# Mutating a nanobody against the MTTase N-terminal domain

The starting design was a 122-residue nanobody modelled against the MTTase N-terminal domain of tRNA-2-methylthio-N(6)-dimethylallyladenosine synthase from Christiangramia forsetii. All structures and outcomes here were model predictions, and experiments might show something different.

Target sequence: RKLFIESYGCAMNFSDSEIVASILSKEGFNTTQNLEEADLVLVNTCSIREKAEQTVRKRLEKYNAVKRINPGMKVGVLGCMAERLKDKFLEEEKIVDLVVGPDAYKDLPNLINEVEE

Starting design: EVQLQASGGGFVQPGGSLRLSCAASGSTFFNYRMGWFRQAPGKEREFVSAIGGRNRDTSYYADSVKGRFTISRDNSKNTVYLQMNSLRAEDTATYYCAPYFRSRSEIPSRYWGQGTQVTVSS

Folding the sequences together gives this model.
Amino acid sequence: RKLFIESYGCAMNFSDSEIVASILSKEGFNTTQNLEEADLVLVNTCSIREKAEQTVRKRLEKYNAVKRINPGMKVGVLGCMAERLKDKFLEEEKIVDLVVGPDAYKDLPNLINEVEE
Amino acid sequence: EVQLQASGGGFVQPGGSLRLSCAASGSTFFNYRMGWFRQAPGKEREFVSAIGGRNRDTSYYADSVKGRFTISRDNSKNTVYLQMNSLRAEDTATYYCAPYFRSRSEIPSRYWGQGTQVTVSS
């Protein structure tokens, strides 16, 4: 399975994105630089500002366009933004399948599998 | 890391009721399917009930508790409840809460806390 992961905003998100990629590599994900071949798209951002939130919502629009061509693709939002917005984000952005804060990264493989059911 | 605390156990007569609570730490509790499990002395831990995560309100029950137990959740309080009615002696056990992964038979050992004791004396 192919993982497309991108990070925005906070310098600490880069380290977390490496941890997430390592966790998912153990579960058979390989990273890709091509969004169109991704089976899983993760966006990692610390959204303490409205402009950062707007940036992520614009990326979700792009992911939505790709998902119409690849309907099996799953989309997740990670990081501080996930912590702040919680399930509100799932209600507002139907493309988003998963919203996971840093406290739950160890469970990501299981949470992703629950979404795919 | 998500931490779970079960509470609300006690002593009760057959036919009585108890309400268990499972308080969770963590900002994304709403993602987890949450389950109640129980273990009587000398027996293996067994599934009791589970409730869906995210936008799901789907509840699941072991056959032995259907119609008597009701699971619910309050995501604003990061809490899952188990309302136990019409209690029987065979419900006597230590009750635990943990994430329930339908696609997996394993629950990570870090989620098994001390539990809460329910004793139904005949």

Numbering ran sequentially along each chain, not by an antibody scheme. In the binder's first loop, CDR1, Phe30 lay against target Leu90 and Val99, while Asn31 and Tyr32 rested on target Leu111. From CDR2, Arg54 hydrogen bonded to the backbone of target Asp97. CDR3 faced the target helix bearing Asp107, Asn110 and Glu114.

## Step 1: Phenylalanine 30 to methionine

Binder Phe30, packed against target Lys86, Asp87, Leu90 and Val99, became methionine. The variant came out behind the starting design in the prediction, and its position on the target was uncertain. A flexible chain may have covered this patch less well than a flat ring.

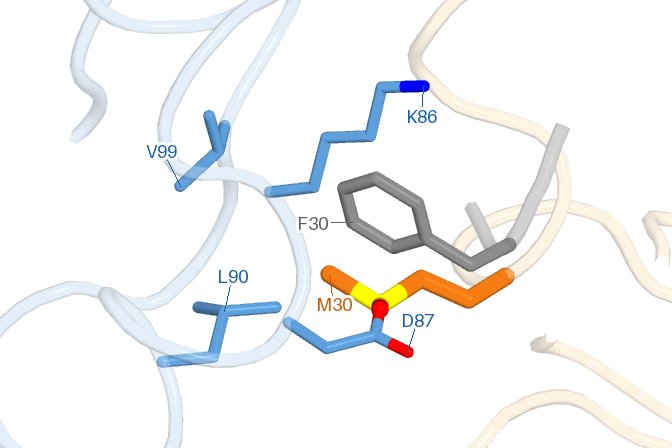
Binder phenylalanine 30 (gray) to methionine (orange), with target Lys86, Asp87, Leu90 and Val99 in blue. These views use one predicted model apiece and draw its polar contacts as dashes; only those that persist from model to model count as bonds in the text.

## Step 2: Phenylalanine 101 to leucine

In CDR3, leucine replaced Phe101, which had rested on target Asp107, Asn110 and Glu114. The prediction put this variant behind the start, without a reliable placement. Leucine probably gave up ring contact while offering these polar neighbours nothing in return.

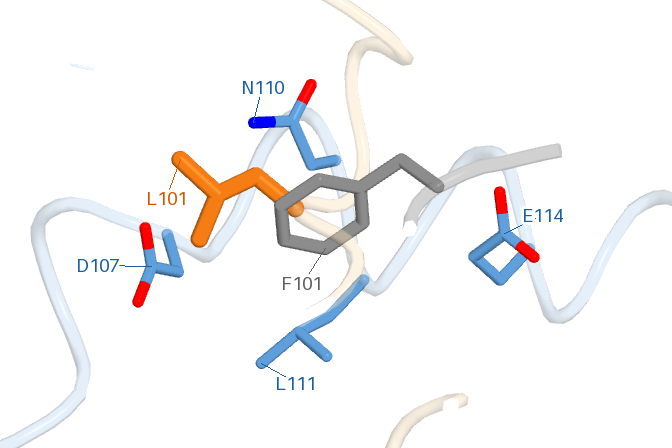
Phenylalanine 101 to leucine, overlaid on the earlier pose, with target Asp107, Asn110, Leu111 and Glu114.

## Step 3: Phenylalanine 30 to leucine

Leucine took the place of the binder ring lying on target Lys86, Asp87, Leu90 and Val99. It fell behind the start in the prediction, and no trustworthy contacts emerged. Together with the methionine result, this suggested that hydrophobicity alone was not enough here.

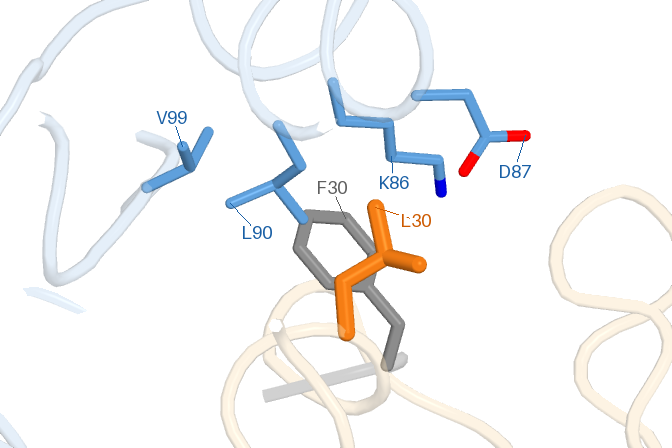
Phenylalanine 30 to leucine, beside target Lys86, Asp87, Leu90 and Val99.

## Step 4: Phenylalanine 101 to isoleucine

This mutation exchanged the binder ring next to target Asp107, Asn110 and Glu114 for isoleucine. The variant trailed the start in the prediction and could not be placed with confidence. Like leucine, isoleucine has no side-chain group for hydrogen bonding, a plausible drawback on so polar a surface.

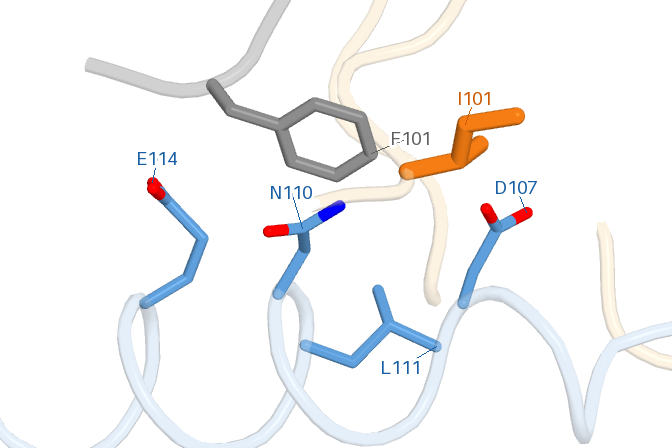
Phenylalanine 101 to isoleucine, overlaid on the earlier pose, with target Asp107, Asn110, Leu111 and Glu114.

## Step 5: Tyrosine 32 to glutamate

Binder Tyr32 had packed against target Ala104, Asp107 and Leu111 and hydrogen bonded to Asp107. With glutamate there, the design came out behind the start in the prediction. Its binding arrangement was unresolved, but losing the ring and putting a negative charge near an aspartate were both likely costs.

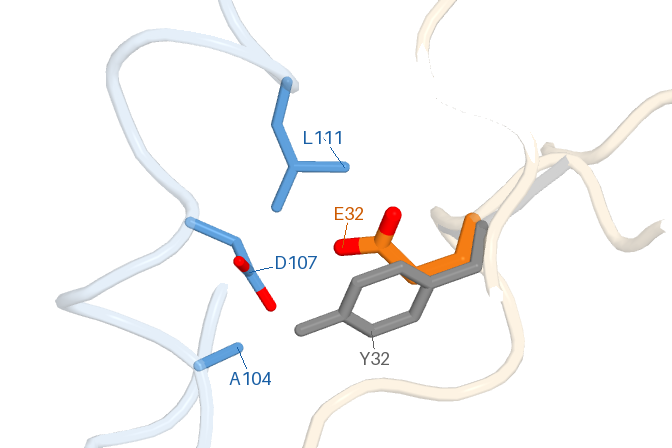
Tyrosine 32 to glutamate, overlaid on the earlier pose, with target Ala104, Asp107 and Leu111.

## Step 6: Tyrosine 32 to phenylalanine

Phenylalanine kept the ring of binder Tyr32, the hydrogen-bond partner of target Asp107, and removed its hydroxyl. The prediction left it behind the start, with no dependable pose. Since nothing else differed, the hydroxyl appeared to matter.

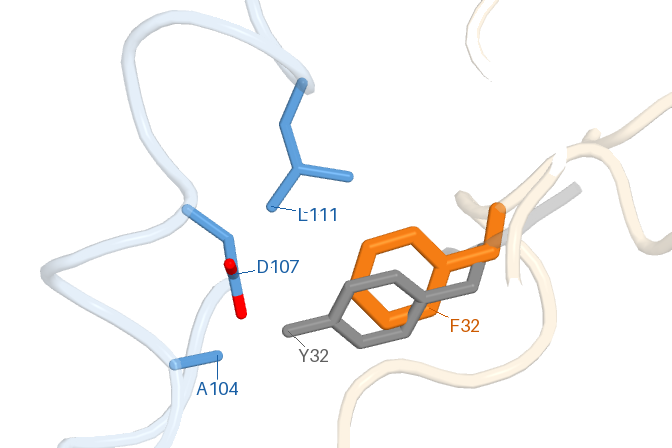
Tyrosine 32 to phenylalanine, near target Ala104, Asp107 and Leu111.

## Step 7: Threonine 28 to phenylalanine

Thr28 in CDR1, which touched Val100 in a target strand, became phenylalanine. The starting design stayed ahead in the prediction. Where the variant sat was unclear, though the ring may have been too bulky for the space threonine had occupied.

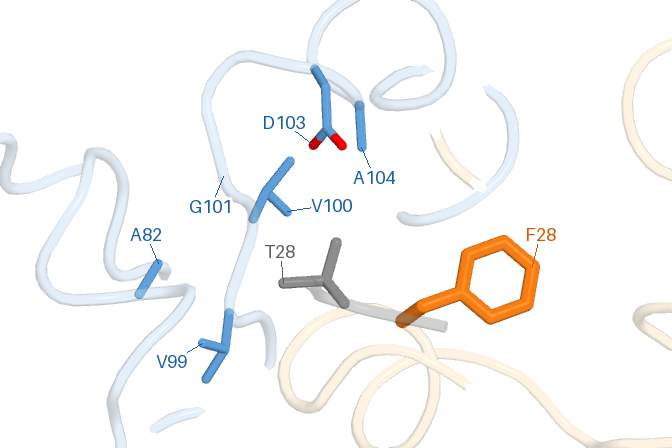
Threonine 28 to phenylalanine, among target Ala82, Val99, Val100, Gly101, Asp103 and Ala104.

## Step 8: Arginine 33 to valine

Valine replaced Arg33 in CDR1, which had formed a salt bridge with target Glu114. This design finished behind the start in the prediction and lacked a convincing placement. A short, uncharged side chain presumably could not engage the acidic end of the target domain.

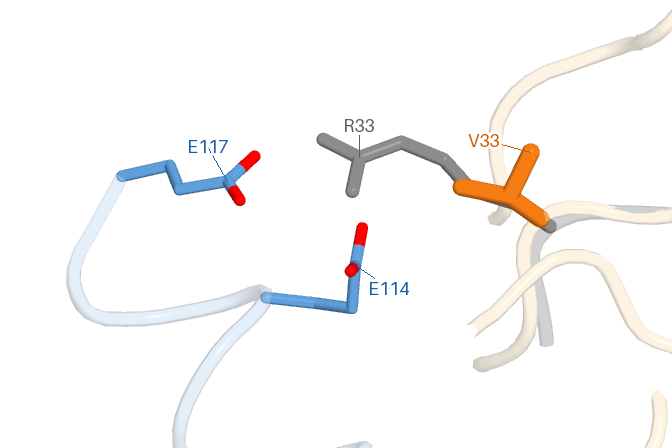
Arginine 33 to valine, overlaid on the earlier pose, with target Glu114 and Glu117.

## Step 9: Tyrosine 111 to lysine

Tyr111 in CDR3, hydrogen bonded to target Asp107, was changed to lysine. In the prediction it came out behind the start, and its contacts remained uncertain. Lysine can pair with aspartate, but its charge apparently did not make up for a hydroxyl held on a rigid ring.

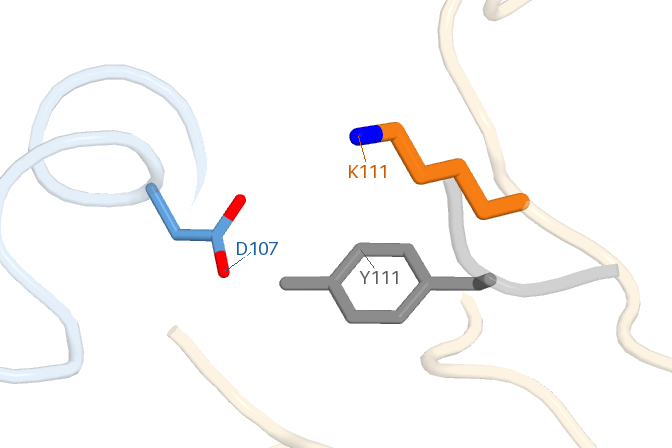
Tyrosine 111 to lysine, overlaid on the earlier pose, with target Asp107.

## Step 10: Serine 27 to arginine

Ser27 in CDR1 had touched target Glu83 and hydrogen bonded through its own backbone to target Asp103. Arginine there landed behind the start in the prediction, leaving the starting sequence as the best design so far. The variant had no reliable pose, and the old contacts did not explain the result, since acidic neighbours usually suit arginine.

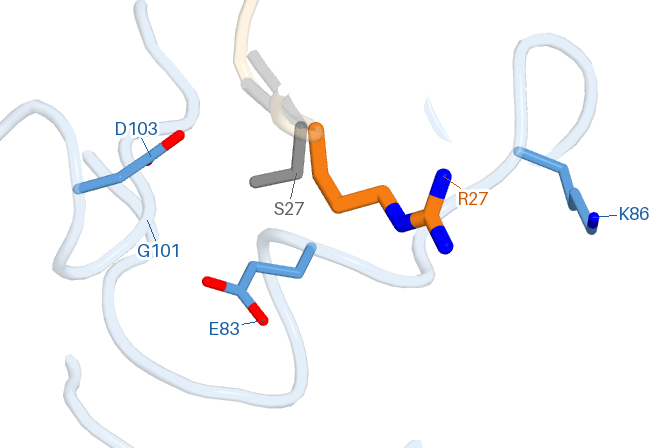
Serine 27 to arginine, with target Glu83, Lys86, Gly101 and Asp103.

## Step 11: Tyrosine 32 to histidine

Histidine put a smaller polar ring where binder Tyr32 had met target Ala104, Asp107 and Leu111. The prediction placed it behind the start and did not settle how it bound. Histidine may have lacked the reach to reproduce tyrosine's hydrogen bond.

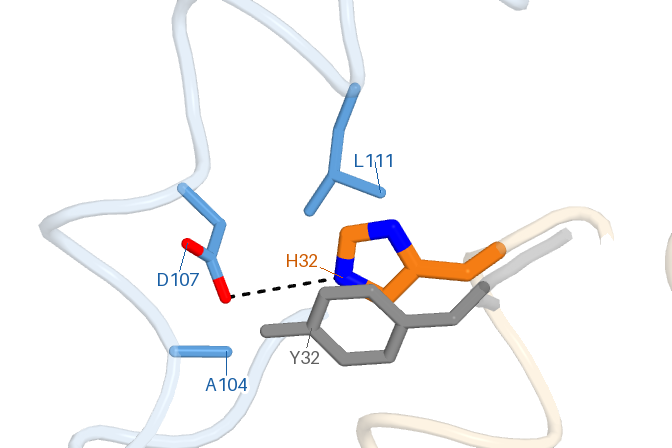
Tyrosine 32 to histidine, beside target Ala104, Asp107 and Leu111.

## Step 12: Phenylalanine 101 to lysine

Binder Phe101, lying against target Asp107, Asn110 and Glu114, became lysine. The variant came out ahead of the start in the prediction and was carried forward as the best design so far.

Lys101 hydrogen bonded to the backbone of target Asn113 and Glu116 and lay against Glu114. Its amine probably suited this helix end, where backbone carbonyls tend to be exposed, in a way that leucine and isoleucine could not.

The whole binder also shifted. Its Thr28 moved from target Val100 to Leu111, its Asn31 met target Leu98, and its Tyr32 gained a hydrogen bond to target Asn110. Binder Glu1 lost a salt bridge to target Lys106, and binder Ser27 left target Glu83. The benefit may therefore have come partly from the new seating.

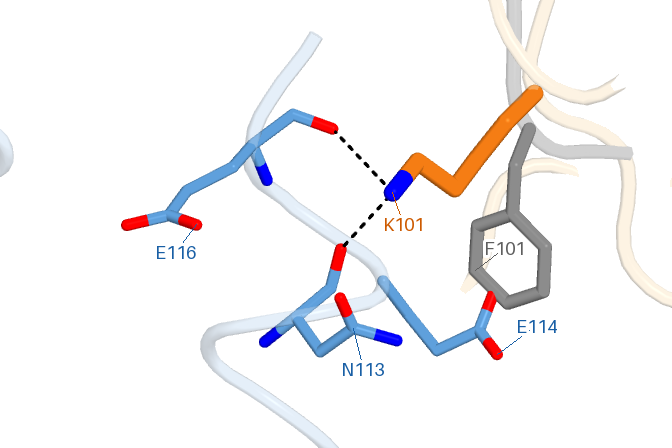
Phenylalanine 101 to lysine, with the old binder overlaid on the new pose beside target Asn113, Glu114 and Glu116.

## Step 13: Asparagine 55 to serine

In the Lys101 design, Asn55 of CDR2 touched target Leu90 and Lys94 and hydrogen bonded to the latter's backbone. Changing it to serine put the design far ahead in the prediction, so the best design so far now carried both Ser55 and Lys101.

Ser55 hydrogen bonded to target Glu91 through both backbone and side chain. Binder Arg54 gained hydrogen bonds to the backbone of target Lys94 and Val96, and binder Phe30 picked up packing against target Asp87. The smaller residue may have let CDR2 fit more closely against this target loop.

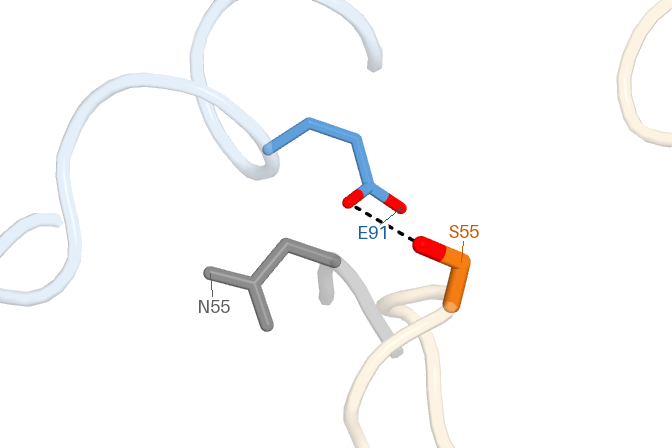
Asparagine 55 to serine, with the old binder overlaid on the new pose beside target Glu91.

## Step 14: Arginine 33 to tyrosine

Binder Arg33 now hydrogen bonded to the backbone of target Glu114 and formed a salt bridge with Glu117. Tyrosine in its place came out far behind the best design so far in the prediction.

Tyr33 rested on target Glu116 and bonded to its backbone, but arginine's contacts were gone, and binder Arg56 no longer touched target Lys94. Losing the positive charge among these glutamates was the likely cost.

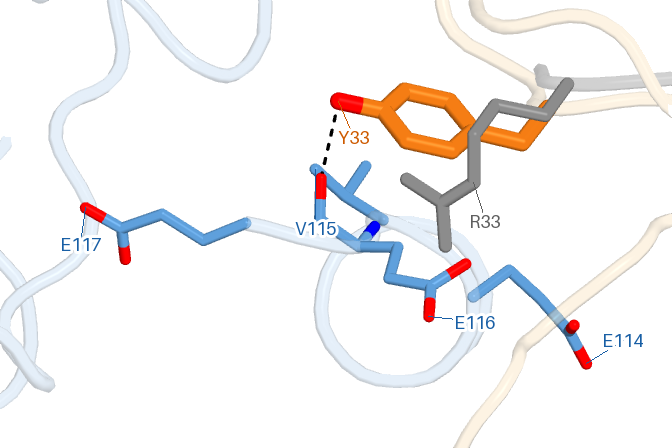
Arginine 33 to tyrosine, with target Glu114, Val115, Glu116 and Glu117.

## Step 15: Phenylalanine 30 to glutamate

Glutamate replaced binder Phe30, still seated on target Lys86, Asp87, Leu90 and Val99. The prediction put the variant far behind the best design so far and offered no credible pose. Beyond the loss of the ring, a carboxylate probably sat poorly beside hydrophobic residues and an aspartate, despite the nearby lysine.

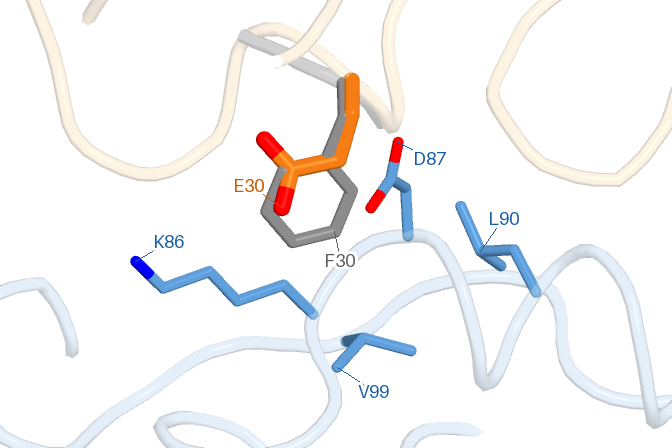
Phenylalanine 30 to glutamate, overlaid on the earlier pose, with target Lys86, Asp87, Leu90 and Val99.

## Step 16: Arginine 33 to asparagine

This mutation put asparagine where binder Arg33 had reached target Glu117 and the Glu114 backbone. The best design so far remained ahead in the prediction.

Asn33 only grazed target Glu117, although binder Arg54 gained a hydrogen bond to the backbone of target Glu93. Taken with valine and tyrosine, this suggested that the position needed length and positive charge.

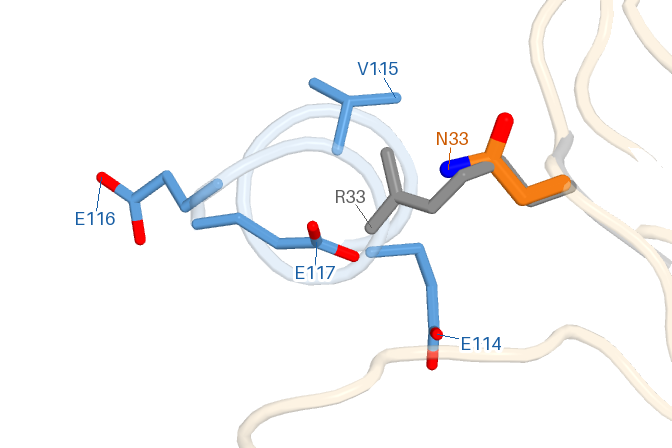
Arginine 33 to asparagine, near target Glu114, Val115, Glu116 and Glu117.

## Step 17: Serine 27 to arginine

Arginine was tried again at binder position 27, where serine now hydrogen bonded to target Asp103. It came out about level with the best design so far in the prediction and was not kept.

Arg27 formed salt bridges with target Glu83 and Asp103 and packed against the latter. However, it lay near the positive charge of target Lys86, and binder Arg110 lost its salt bridge to target Glu114, so gains and losses may have cancelled. The contrast with step 10 suggested that this mutation's effect depended on how the binder was seated.

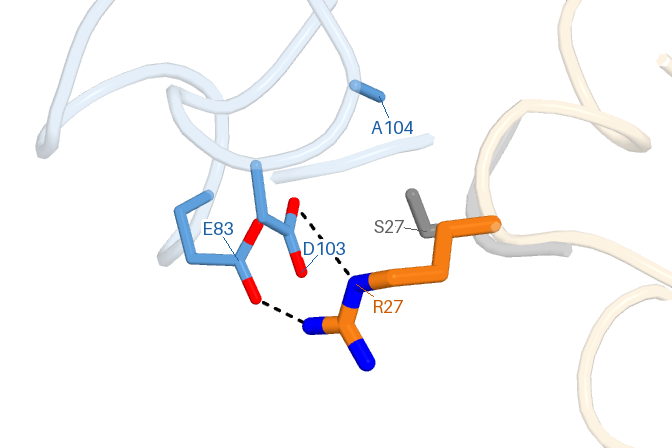
Serine 27 to arginine, beside target Glu83, Asp103 and Ala104.

## Step 18: Tyrosine 32 to histidine

Binder Tyr32, now hydrogen bonded to target Asp107 and Asn110 and resting on Leu111 and Glu114, was again changed to histidine. In the prediction, this variant fell far behind the best design so far.

His32 kept the packing and hydrogen bonded to target Glu114, but lost tyrosine's hydrogen bonds. In CDR3, Arg104 lost its salt bridge to target Glu114, while Arg110 and Tyr111 lost hydrogen bonds to target Asn110. Tyrosine's reach seemed to support a polar network shared between the loops.

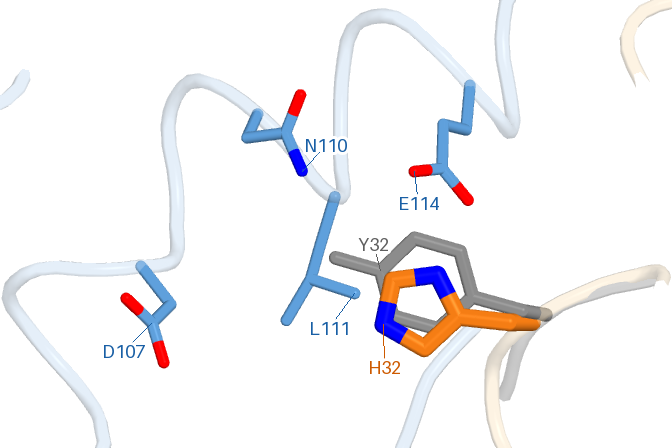
Tyrosine 32 to histidine, with target Asp107, Asn110, Leu111 and Glu114.

## The final design

The best design overall carried phenylalanine 101 to lysine and asparagine 55 to serine. It came out far ahead of the start in the prediction, with a confidently modelled interface.

Final sequence: EVQLQASGGGFVQPGGSLRLSCAASGSTFFNYRMGWFRQAPGKEREFVSAIGGRSRDTSYYADSVKGRFTISRDNSKNTVYLQMNSLRAEDTATYYCAPYKRSRSEIPSRYWGQGTQVTVSS

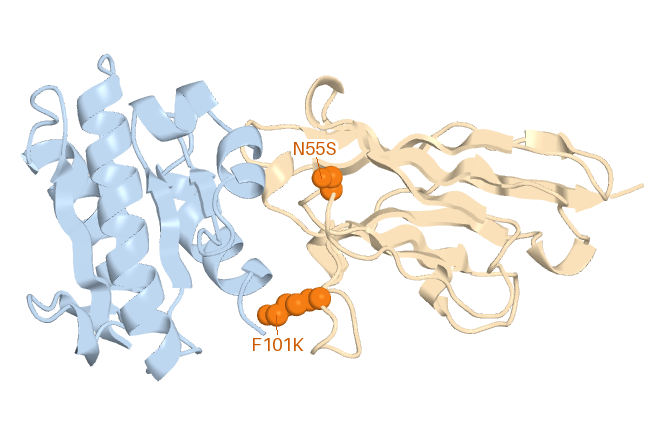
The final complex, with the target in pale blue, the binder in pale orange, and the side chains of Ser55 and Lys101 as orange spheres.

## What this target wants from a binder

The predictions favored aromatic anchors in CDR1: phenylalanine at binder position 30 for the patch around target Leu90 and Val99, and tyrosine at 32 to cover target Leu111 while bonding to Asp107 and Asn110. In CDR2, they favored a small hydrogen-bonding residue, serine, at 55 opposite target Glu91.

The target's acidic end, around Glu114 to Glu117, was best matched by long, positive side chains, with arginine at binder position 33 and lysine at 101. Binder Asn31, Arg54, Arg104 and Arg110 also contributed contacts, though they were never mutated.

The predictions argued against aliphatic or acidic residues at 30, removing tyrosine's hydroxyl or reach at 32, neutral residues at 33, and branched hydrophobic residues at 101. In the starting design, they also preferred threonine to phenylalanine at 28 and tyrosine to lysine at 111. Adding positive charge was not enough in itself: arginine at 27 brought no predicted gain even when it formed new salt bridges.